# Nanobody variants against a HigB family toxin

The target is a HigB family toxin from a type II toxin-antitoxin system of Pseudomonadota.

Target sequence: MTHIISYGSISAFIKKHPGSKTSLNTWYQLTSKNNFPNYNALKEIFPSADVVKNDKGVSLTVFNIHGNKYRLIAAIHYNRNKLYIREILTHDEYDKGKWKSN

Starting nanobody, numbered sequentially: QVQLVESGGGLVQAGGSLTLSCVASGRTFRLKTMGWFRQAPGKEREFVAAISLSDGSTNYADSVKGRFTISRDDAKNTVYLQMNSLKPEETAVYYCAAMNIDKLQMQPELVAYWGQGTQVTVSS

Folding the sequences together gives this model.
């Protein structure tokens, strides 16, 4: 069971983008109900997940939400079963790259 | 590792019928849901139908309910899509899809394996 930090960012994004509700709720349910000992275990549940680096070289995990319309960026601490939601973005916001400096 | 191969596509008159097949091969024991998506030119891939490999329950897009039927043959690792009363707007490439999770509301980002697609063309 993965402990997800910052559920409030999901609620806020759904208010702004109501079409994201079902997919974000599915992501939350799948993530919270599973244990992920490593990235390979994560990819078994989330095949489209990818690892990226921000400008400081920190490894983050990006999830596709609702096909390719939205991106959820998380910091995952596999050894503690904790996931921190950093940002939830539209595809266009993600491509602009401002998330890299945060 | 799983491979999905579709067949049965082709040209059909409006009001006609086609049966699509999707054969799964490889390490198929982890597959929990199989289904179909379709993509018309210039459009996003959209859900058509799903079947649970655990209990055989099904889900359909509203636009195809009552006309399309998804079924499976576990002995052959094959899923079928029977398409009846076809309309010209159903012209698309149809993709077989499989997930490692048991969820009838298939979402493209959760699909672990895609087939290469089979063309269905419905002429008026």
């Amino acid at each position: 069971m993965t402990h997800i930090i910052s559920y409030g960012s999901i609620s806020a994004f759904i208010k702004k983008h109501p079409g994201s509700k079902t997919s974000l709720n599915t992501w939350y349910q799948l993530t919270s109900k599973n244990n992920f000992p490593n990235y390979n275990a994560l990819k078994e549940i989330f095949p489209s997940a990818d690892v990226v680096k921000n400008d400081k070289g920190v490894s983050l995990t990006v999830f596709n939400i609702h096909g390719n319309k939205y991106r959820l960026i998380a910091a995952i601490h596999y050894n503690r079963n904790k996931l921190y939601i950093r940002e939830i973005l539209t595809h266009d916001e993600y491509d602009k790259g401002k998330w890299k400096s945060n | 590792q799983v491979q999905l191969v579709e067949s049965g596509g082709g040209l059909v008159q409006a009001g006609g019928s086609l049966t699509l097949s999707c054969v799964a091969s490889g390490r198929t024991f982890r597959l929990k849901t199989m289904g179909w998506f379709r993509q018309a030119p210039g459009k996003e891939r959209e859900f058509v139908a799903a079947i649970s490999l655990s209990d055989g329950s099904t889900n359909y897009a509203d636009s195809v309910k009552g006309r399309f039927t998804i079924s499976r043959d576990d002995a052959k690792n094959t899923v079928y899509l029977q398409m009846n009363s076809l309309k010209p707007e159903e012209t698309a490439v149809y993709y077989c899809a499989a997930m490692n999770i048991d969820k009838l509301q298939m979402q493209p980002e959760l699909v672990a394996y895609w087939g290469q697609g089979t063309q269905v063309t419905v002429s008026s």

All structures and outcomes are computed, not measured, and reflect an assessment of the predicted binding interface.

(1) R30S + I101N + E109D + L110A is predicted to bind far more weakly than the starting design, the initial reference, and cannot be placed reliably on the target. In the reference, R30 in CDR1 forms a salt bridge with target E44. In CDR3, I101 packs against target L30, and L110 against target L30 and F46. Binder E109 lies along target N64, I65 and H66, hydrogen-bonds to the backbone of H66 and G67, and bonds to target S48 through its own backbone. The mutations remove a charge, strip hydrophobic surface and shorten an acid all at once, so no single cause can be assigned.

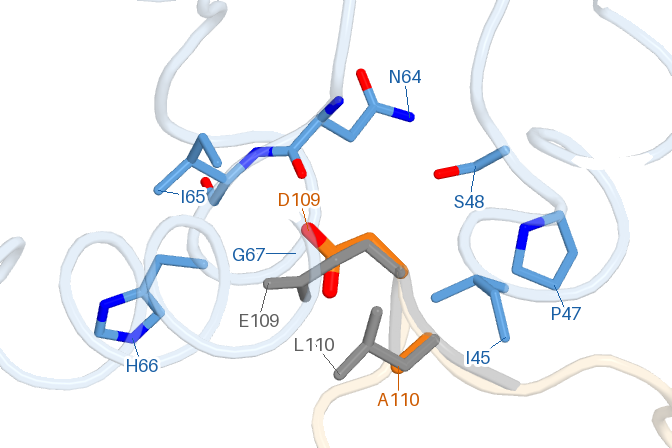
E109D and L110A overlaid on the reference pose near target I45, P47, S48 and N64 to G67, with old side chains gray, new ones orange and target residues blue. The close-ups each come from a single predicted structure, whose polar contacts are dashed; a bond that most other predictions lack is treated as absent in the text.

(2) I101V + A112K outperforms the reference in silico and replaces it. V101 keeps the contact with target L30 and adds I45. K112 retains the packing of alanine on target P47 and also reaches E44, whose negative charge may suit it. Binder N100, already bonded to the backbone of E44, gains a further hydrogen bond to that residue, while binder P108 loses contact with target G67. Either mutation could account for the gain.

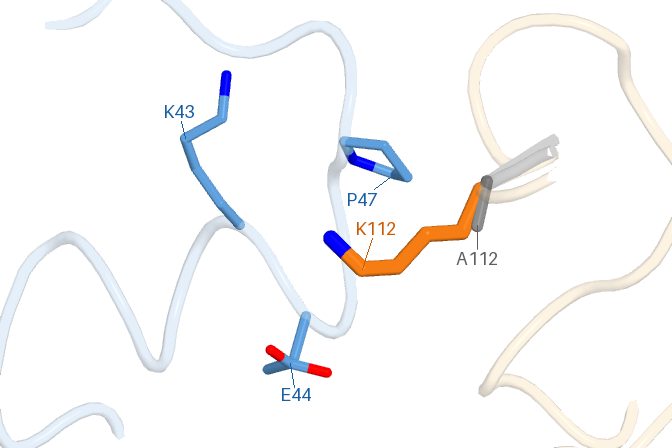
A112K beside target K43, E44 and P47.

(3) With Q107N + K112D, predicted affinity decreases sharply and no dependable binding pose emerges. Q107 in CDR3 hydrogen-bonds to target S23 and packs on S23 and T26, both in a helix. Asparagine may be too short to do the same, and D112 would put a negative charge beside target E44.

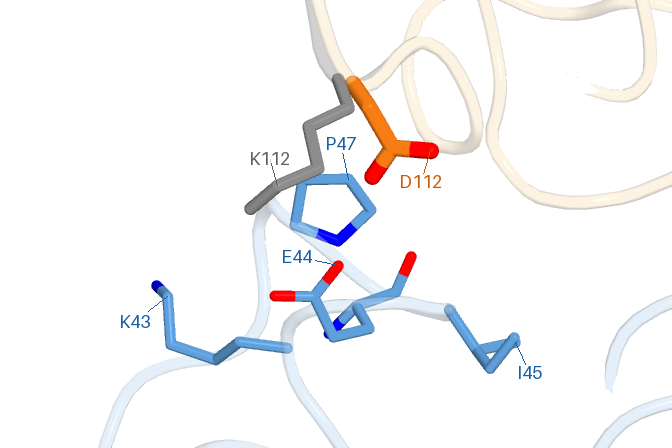
K112D superimposed on the reference pose, with target K43, E44, I45 and P47.

(4) Q107H + E109Y is expected to be a much weaker binder, and its placement is uncertain. Rings replace two flexible polar side chains, one facing target S23 and T26 and the other the backbone of target H66 and G67. Losing the carboxylate, a good partner for backbone NH groups, is a plausible cause, but the mutations are not separated here.

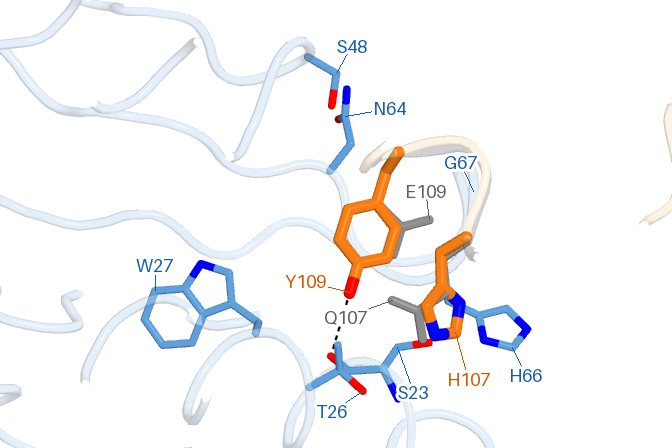
E109Y and Q107H with target S23, T26, W27, S48, N64, H66 and G67.

(5) E109H + K112W underperforms by a wide margin in silico, without a trustworthy pose. Histidine may not reproduce the glutamate's hydrogen bonds, and tryptophan brings a bulky, uncharged ring to where lysine meets target E44 and P47.

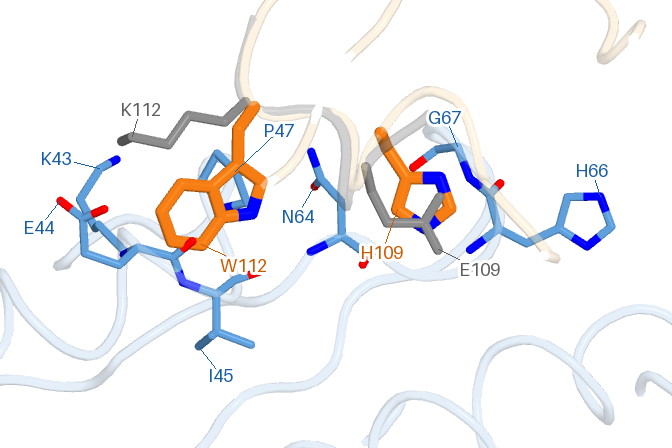
E109H and K112W laid over the reference pose, near target K43 to I45, P47, N64, H66 and G67.

(6) For N100D + K112R, predicted binding is far weaker and the complex is poorly defined. Arginine preserves the charge at 112, whereas aspartate turns the hydrogen-bond donor at CDR3 position 100 into an acid facing target E44. Repulsion there is the likelier explanation, although neither mutation is tested alone.

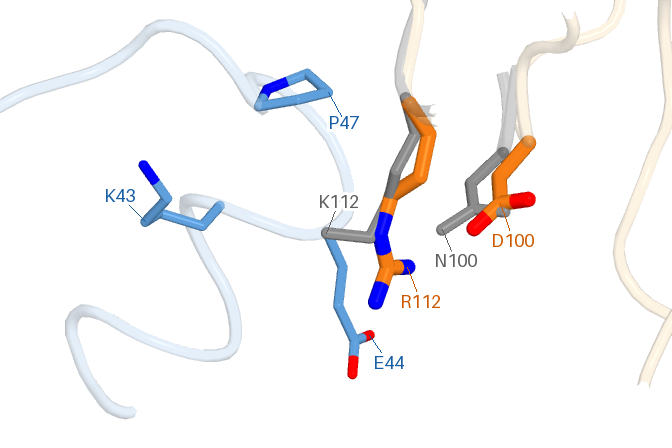
K112R and N100D around target K43, E44 and P47.

(7) V101I + E109R is predicted to bind much more weakly and yields no reliable pose. I101 merely restores the residue that packs on target L30 in the starting design. Suspicion therefore falls on R109, which reverses the charge and offers donors where the target backbone appears to need an acceptor.

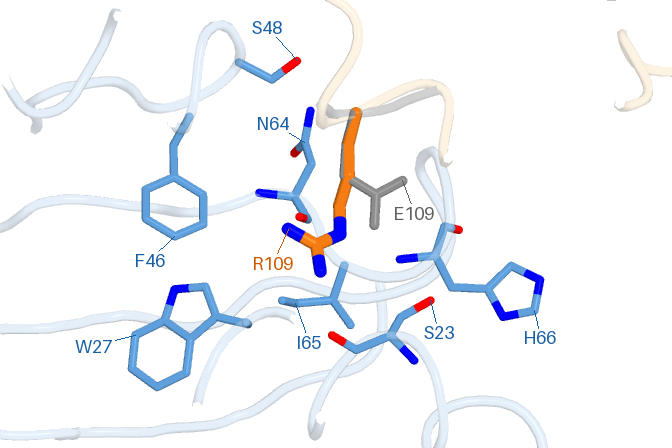
E109R placed on the reference pose among target S23, W27, F46, S48 and N64 to H66.

(8) Predicted affinity increases with K103I + Q107W + V111I + K112A, all in CDR3, and this variant becomes the reference. W107 gives up the hydrogen bond to target S23 but spreads over T22, S23, T26 and H66, touching both the helix and a loop. I103 only grazes target T26 and L30, where lysine packed on T26. I111, like valine, hardly meets target P47, and A112 loses E44 and only brushes P47. The broad indole surface is the most visible gain, though its share is not isolated. The lysine at 112 is evidently dispensable in this combination.

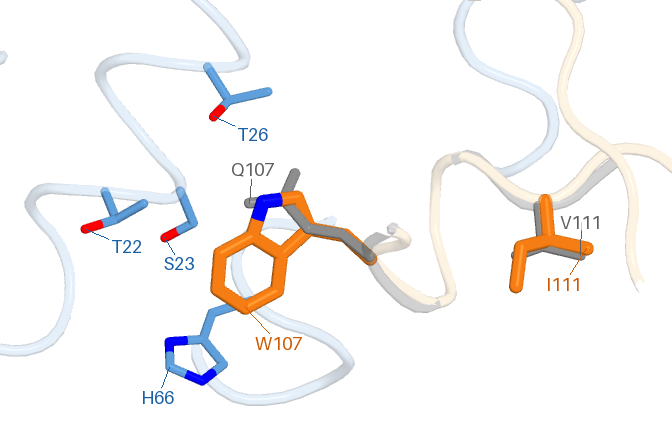
Q107W and V111I, shown with target T22, S23, T26 and H66.

(9) I103T + W107N underperforms heavily in silico. T103 has no lasting contact with the target, and N107 keeps only a faint touch on target S23. Since isoleucine made little contact here, the loss of the ring's packing probably matters more.

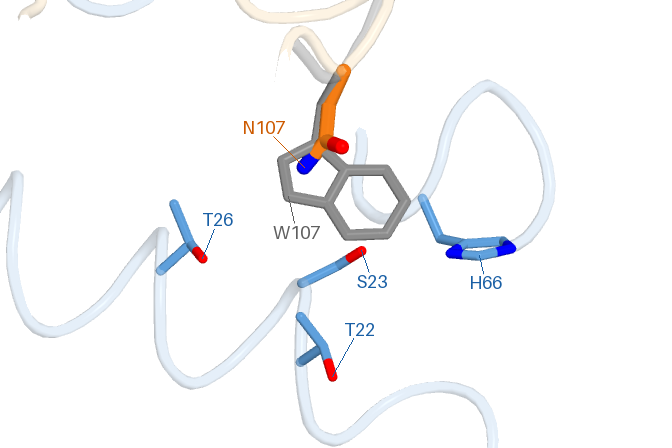
W107N opposite target T22, S23, T26 and H66.

(10) E109Y alone is expected to be a far weaker binder. The tyrosine hydrogen-bonds to the backbone of target S23 and W27 and packs on F46, N64 and I65, but the bonds to S48, H66 and G67 disappear. The new contacts apparently cannot replace the glutamate's hold on those loops, a loss that may also explain variant 4.

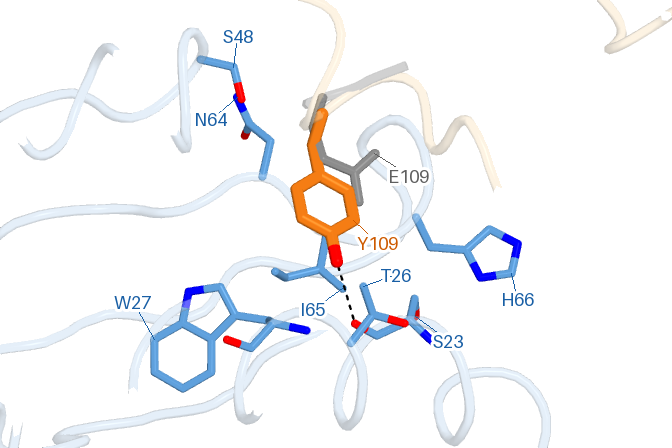
E109Y among target S23, T26, W27, S48 and N64 to H66.

(11) W107D greatly decreases predicted affinity. Packing across target T22, S23, T26 and H66 shrinks to a marginal contact with S23. This single mutation shows that position 107 matters, and suggests that a short, charged side chain cannot cover the surface.

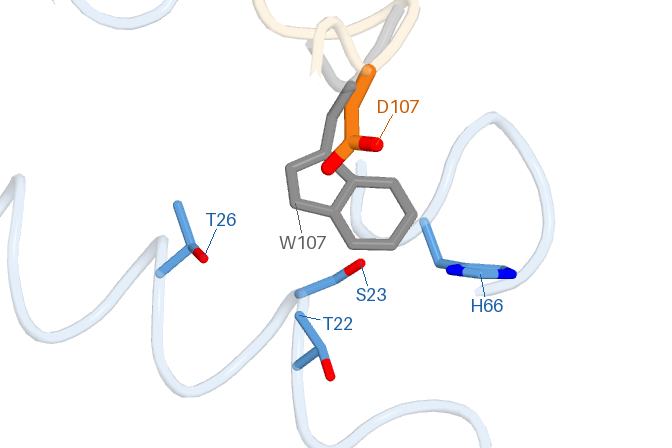
W107D facing target T22, S23, T26 and H66.

(12) V101G is predicted to bind far more tightly and is carried forward as the reference. Glycine nearly abandons the packing of valine on target L30 and I45, but its neighbors engage. The backbone of binder D102 hydrogen-bonds to target K33, and binder I103 and Q105 pack on target T26. Removing the branched side chain may give CDR3 the room or flexibility to settle along the helix.

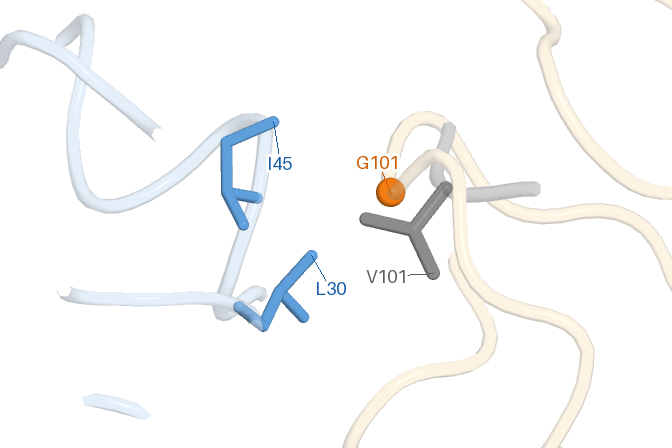
V101G next to target L30 and I45.

(13) With G101P + E109D + L110K + A112G, predicted binding is much weaker and the pose is unresolved. Proline restricts the backbone at 101, and aspartate shortens the reach toward target H66 and G67. Lysine puts a charge against hydrophobic target L30 and F46, while glycine removes a methyl that only brushed P47. Several of these could contribute.

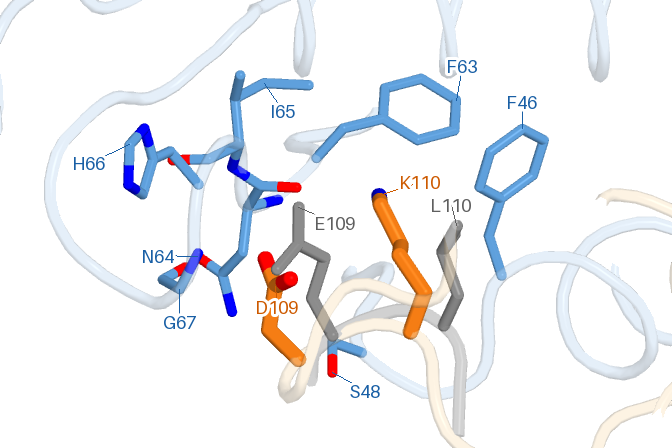
E109D and L110K mapped onto the reference pose, with target F46, S48 and F63 to G67.

(14) Q105N + W107H is predicted to bind far more weakly. N105 packs on target T26 as glutamine does. H107 still covers target T22, S23 and T26, retains the hydrogen bond that W107 makes to T26 in this reference, and adds one to S23, but it loses H66. The smaller, more polar ring may pack less well, although the contacts hardly explain so large a drop and Q105N may share in it.

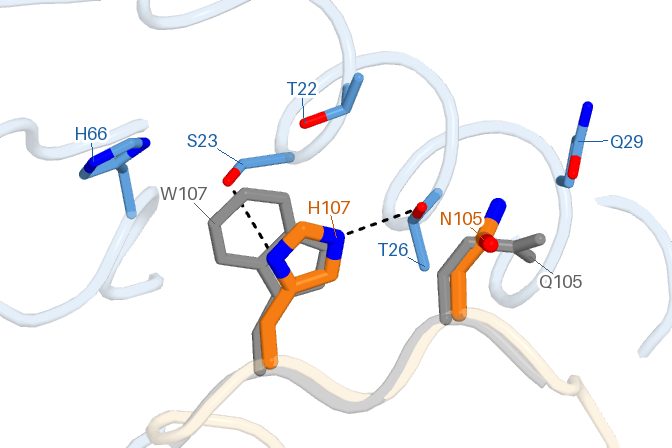
W107H and Q105N with target T22, S23, T26, Q29 and H66.

(15) W107F leaves predicted affinity essentially unchanged, and the reference keeps tryptophan. Phenylalanine packs on the same target residues, T22, S23, T26 and H66, without the hydrogen bond to T26. Aromatic coverage thus seems to matter more than hydrogen bonding at this position.

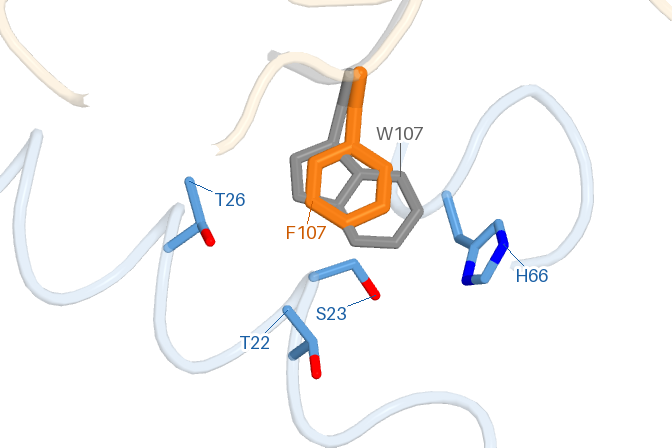
W107F against target T22, S23, T26 and H66.

(16) E109A strongly underperforms in silico. Its backbone still bonds to target S48 and it still touches N64, but packing on I65 and H66 and the bonds to the H66 and G67 backbone are gone. Binder W107 also loses its contact with target T22 and its bond to T26. The glutamate side chain therefore appears both to anchor CDR3 and to help position the ring.

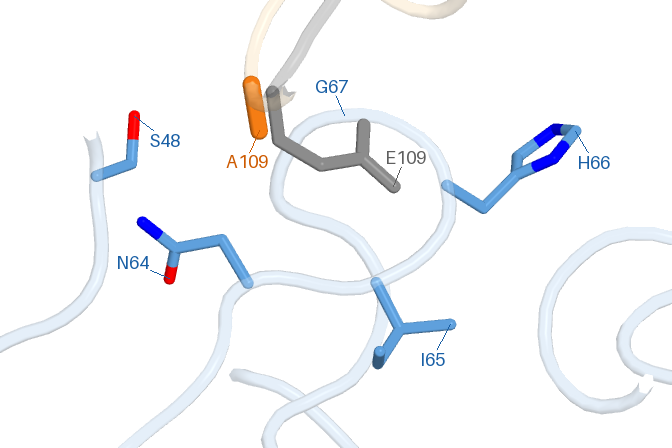
E109A near target S48 and N64 to G67.

(17) R30P + N100S + G101A + D102R is expected to be a much weaker binder. P30 forfeits the salt bridge to target E44, and S100 only skims E44 and I45, losing the backbone hydrogen bond. R102 makes no persistent contact, so the bond to target K33 goes too. A101 packs on target L30, but binder I103 and Q105 lose their packing on T26. This resembles a reversal of variant 12, though alanine cannot be singled out.

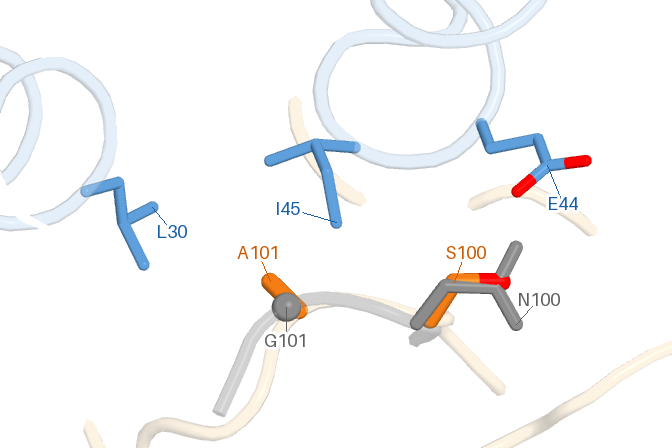
N100S and G101A beside target L30, E44 and I45.

The best design overall is variant 12, which differs from the start by I101G + K103I + Q107W + V111I. It is predicted to bind far more tightly than the starting nanobody, with a confidently modelled interface.

Final sequence: QVQLVESGGGLVQAGGSLTLSCVASGRTFRLKTMGWFRQAPGKEREFVAAISLSDGSTNYADSVKGRFTISRDDAKNTVYLQMNSLKPEETAVYYCAAMNGDILQMWPELIAYWGQGTQVTVSS

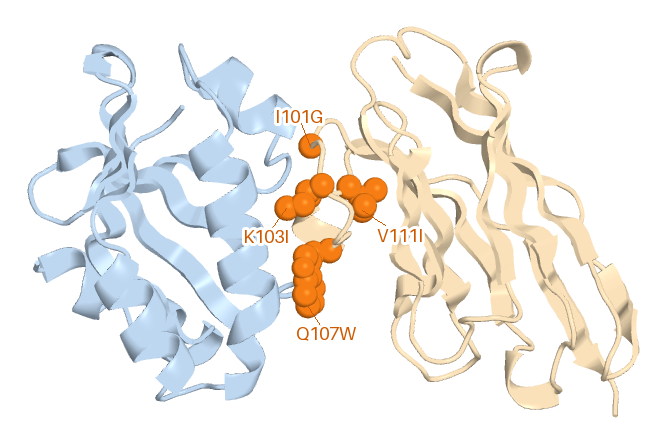
The final complex, with the target pale blue, the binder pale orange and side chains that differ from the start as orange spheres.

For this target, the predictions favor an interface carried mainly by CDR3. They favor glutamate at 109, reaching the backbone of target H66 and G67, and a large hydrophobic aromatic at 107, tryptophan or phenylalanine, spanning target T22, S23, T26 and H66. Glycine is preferred to valine at 101, apparently because it lets binder D102, I103 and Q105 meet the helix at target K33, L30 and T26. The best design also keeps L110 on target L30 and F46, and R30 and N100 as partners for target E44, although these are only ever mutated in combination. The predictions argue against replacing E109 and against short polar or acidic residues at 107. More tentatively, they disfavor acids at 100 or 112 near target E44, and loss of the hydrophobic side chain at 110.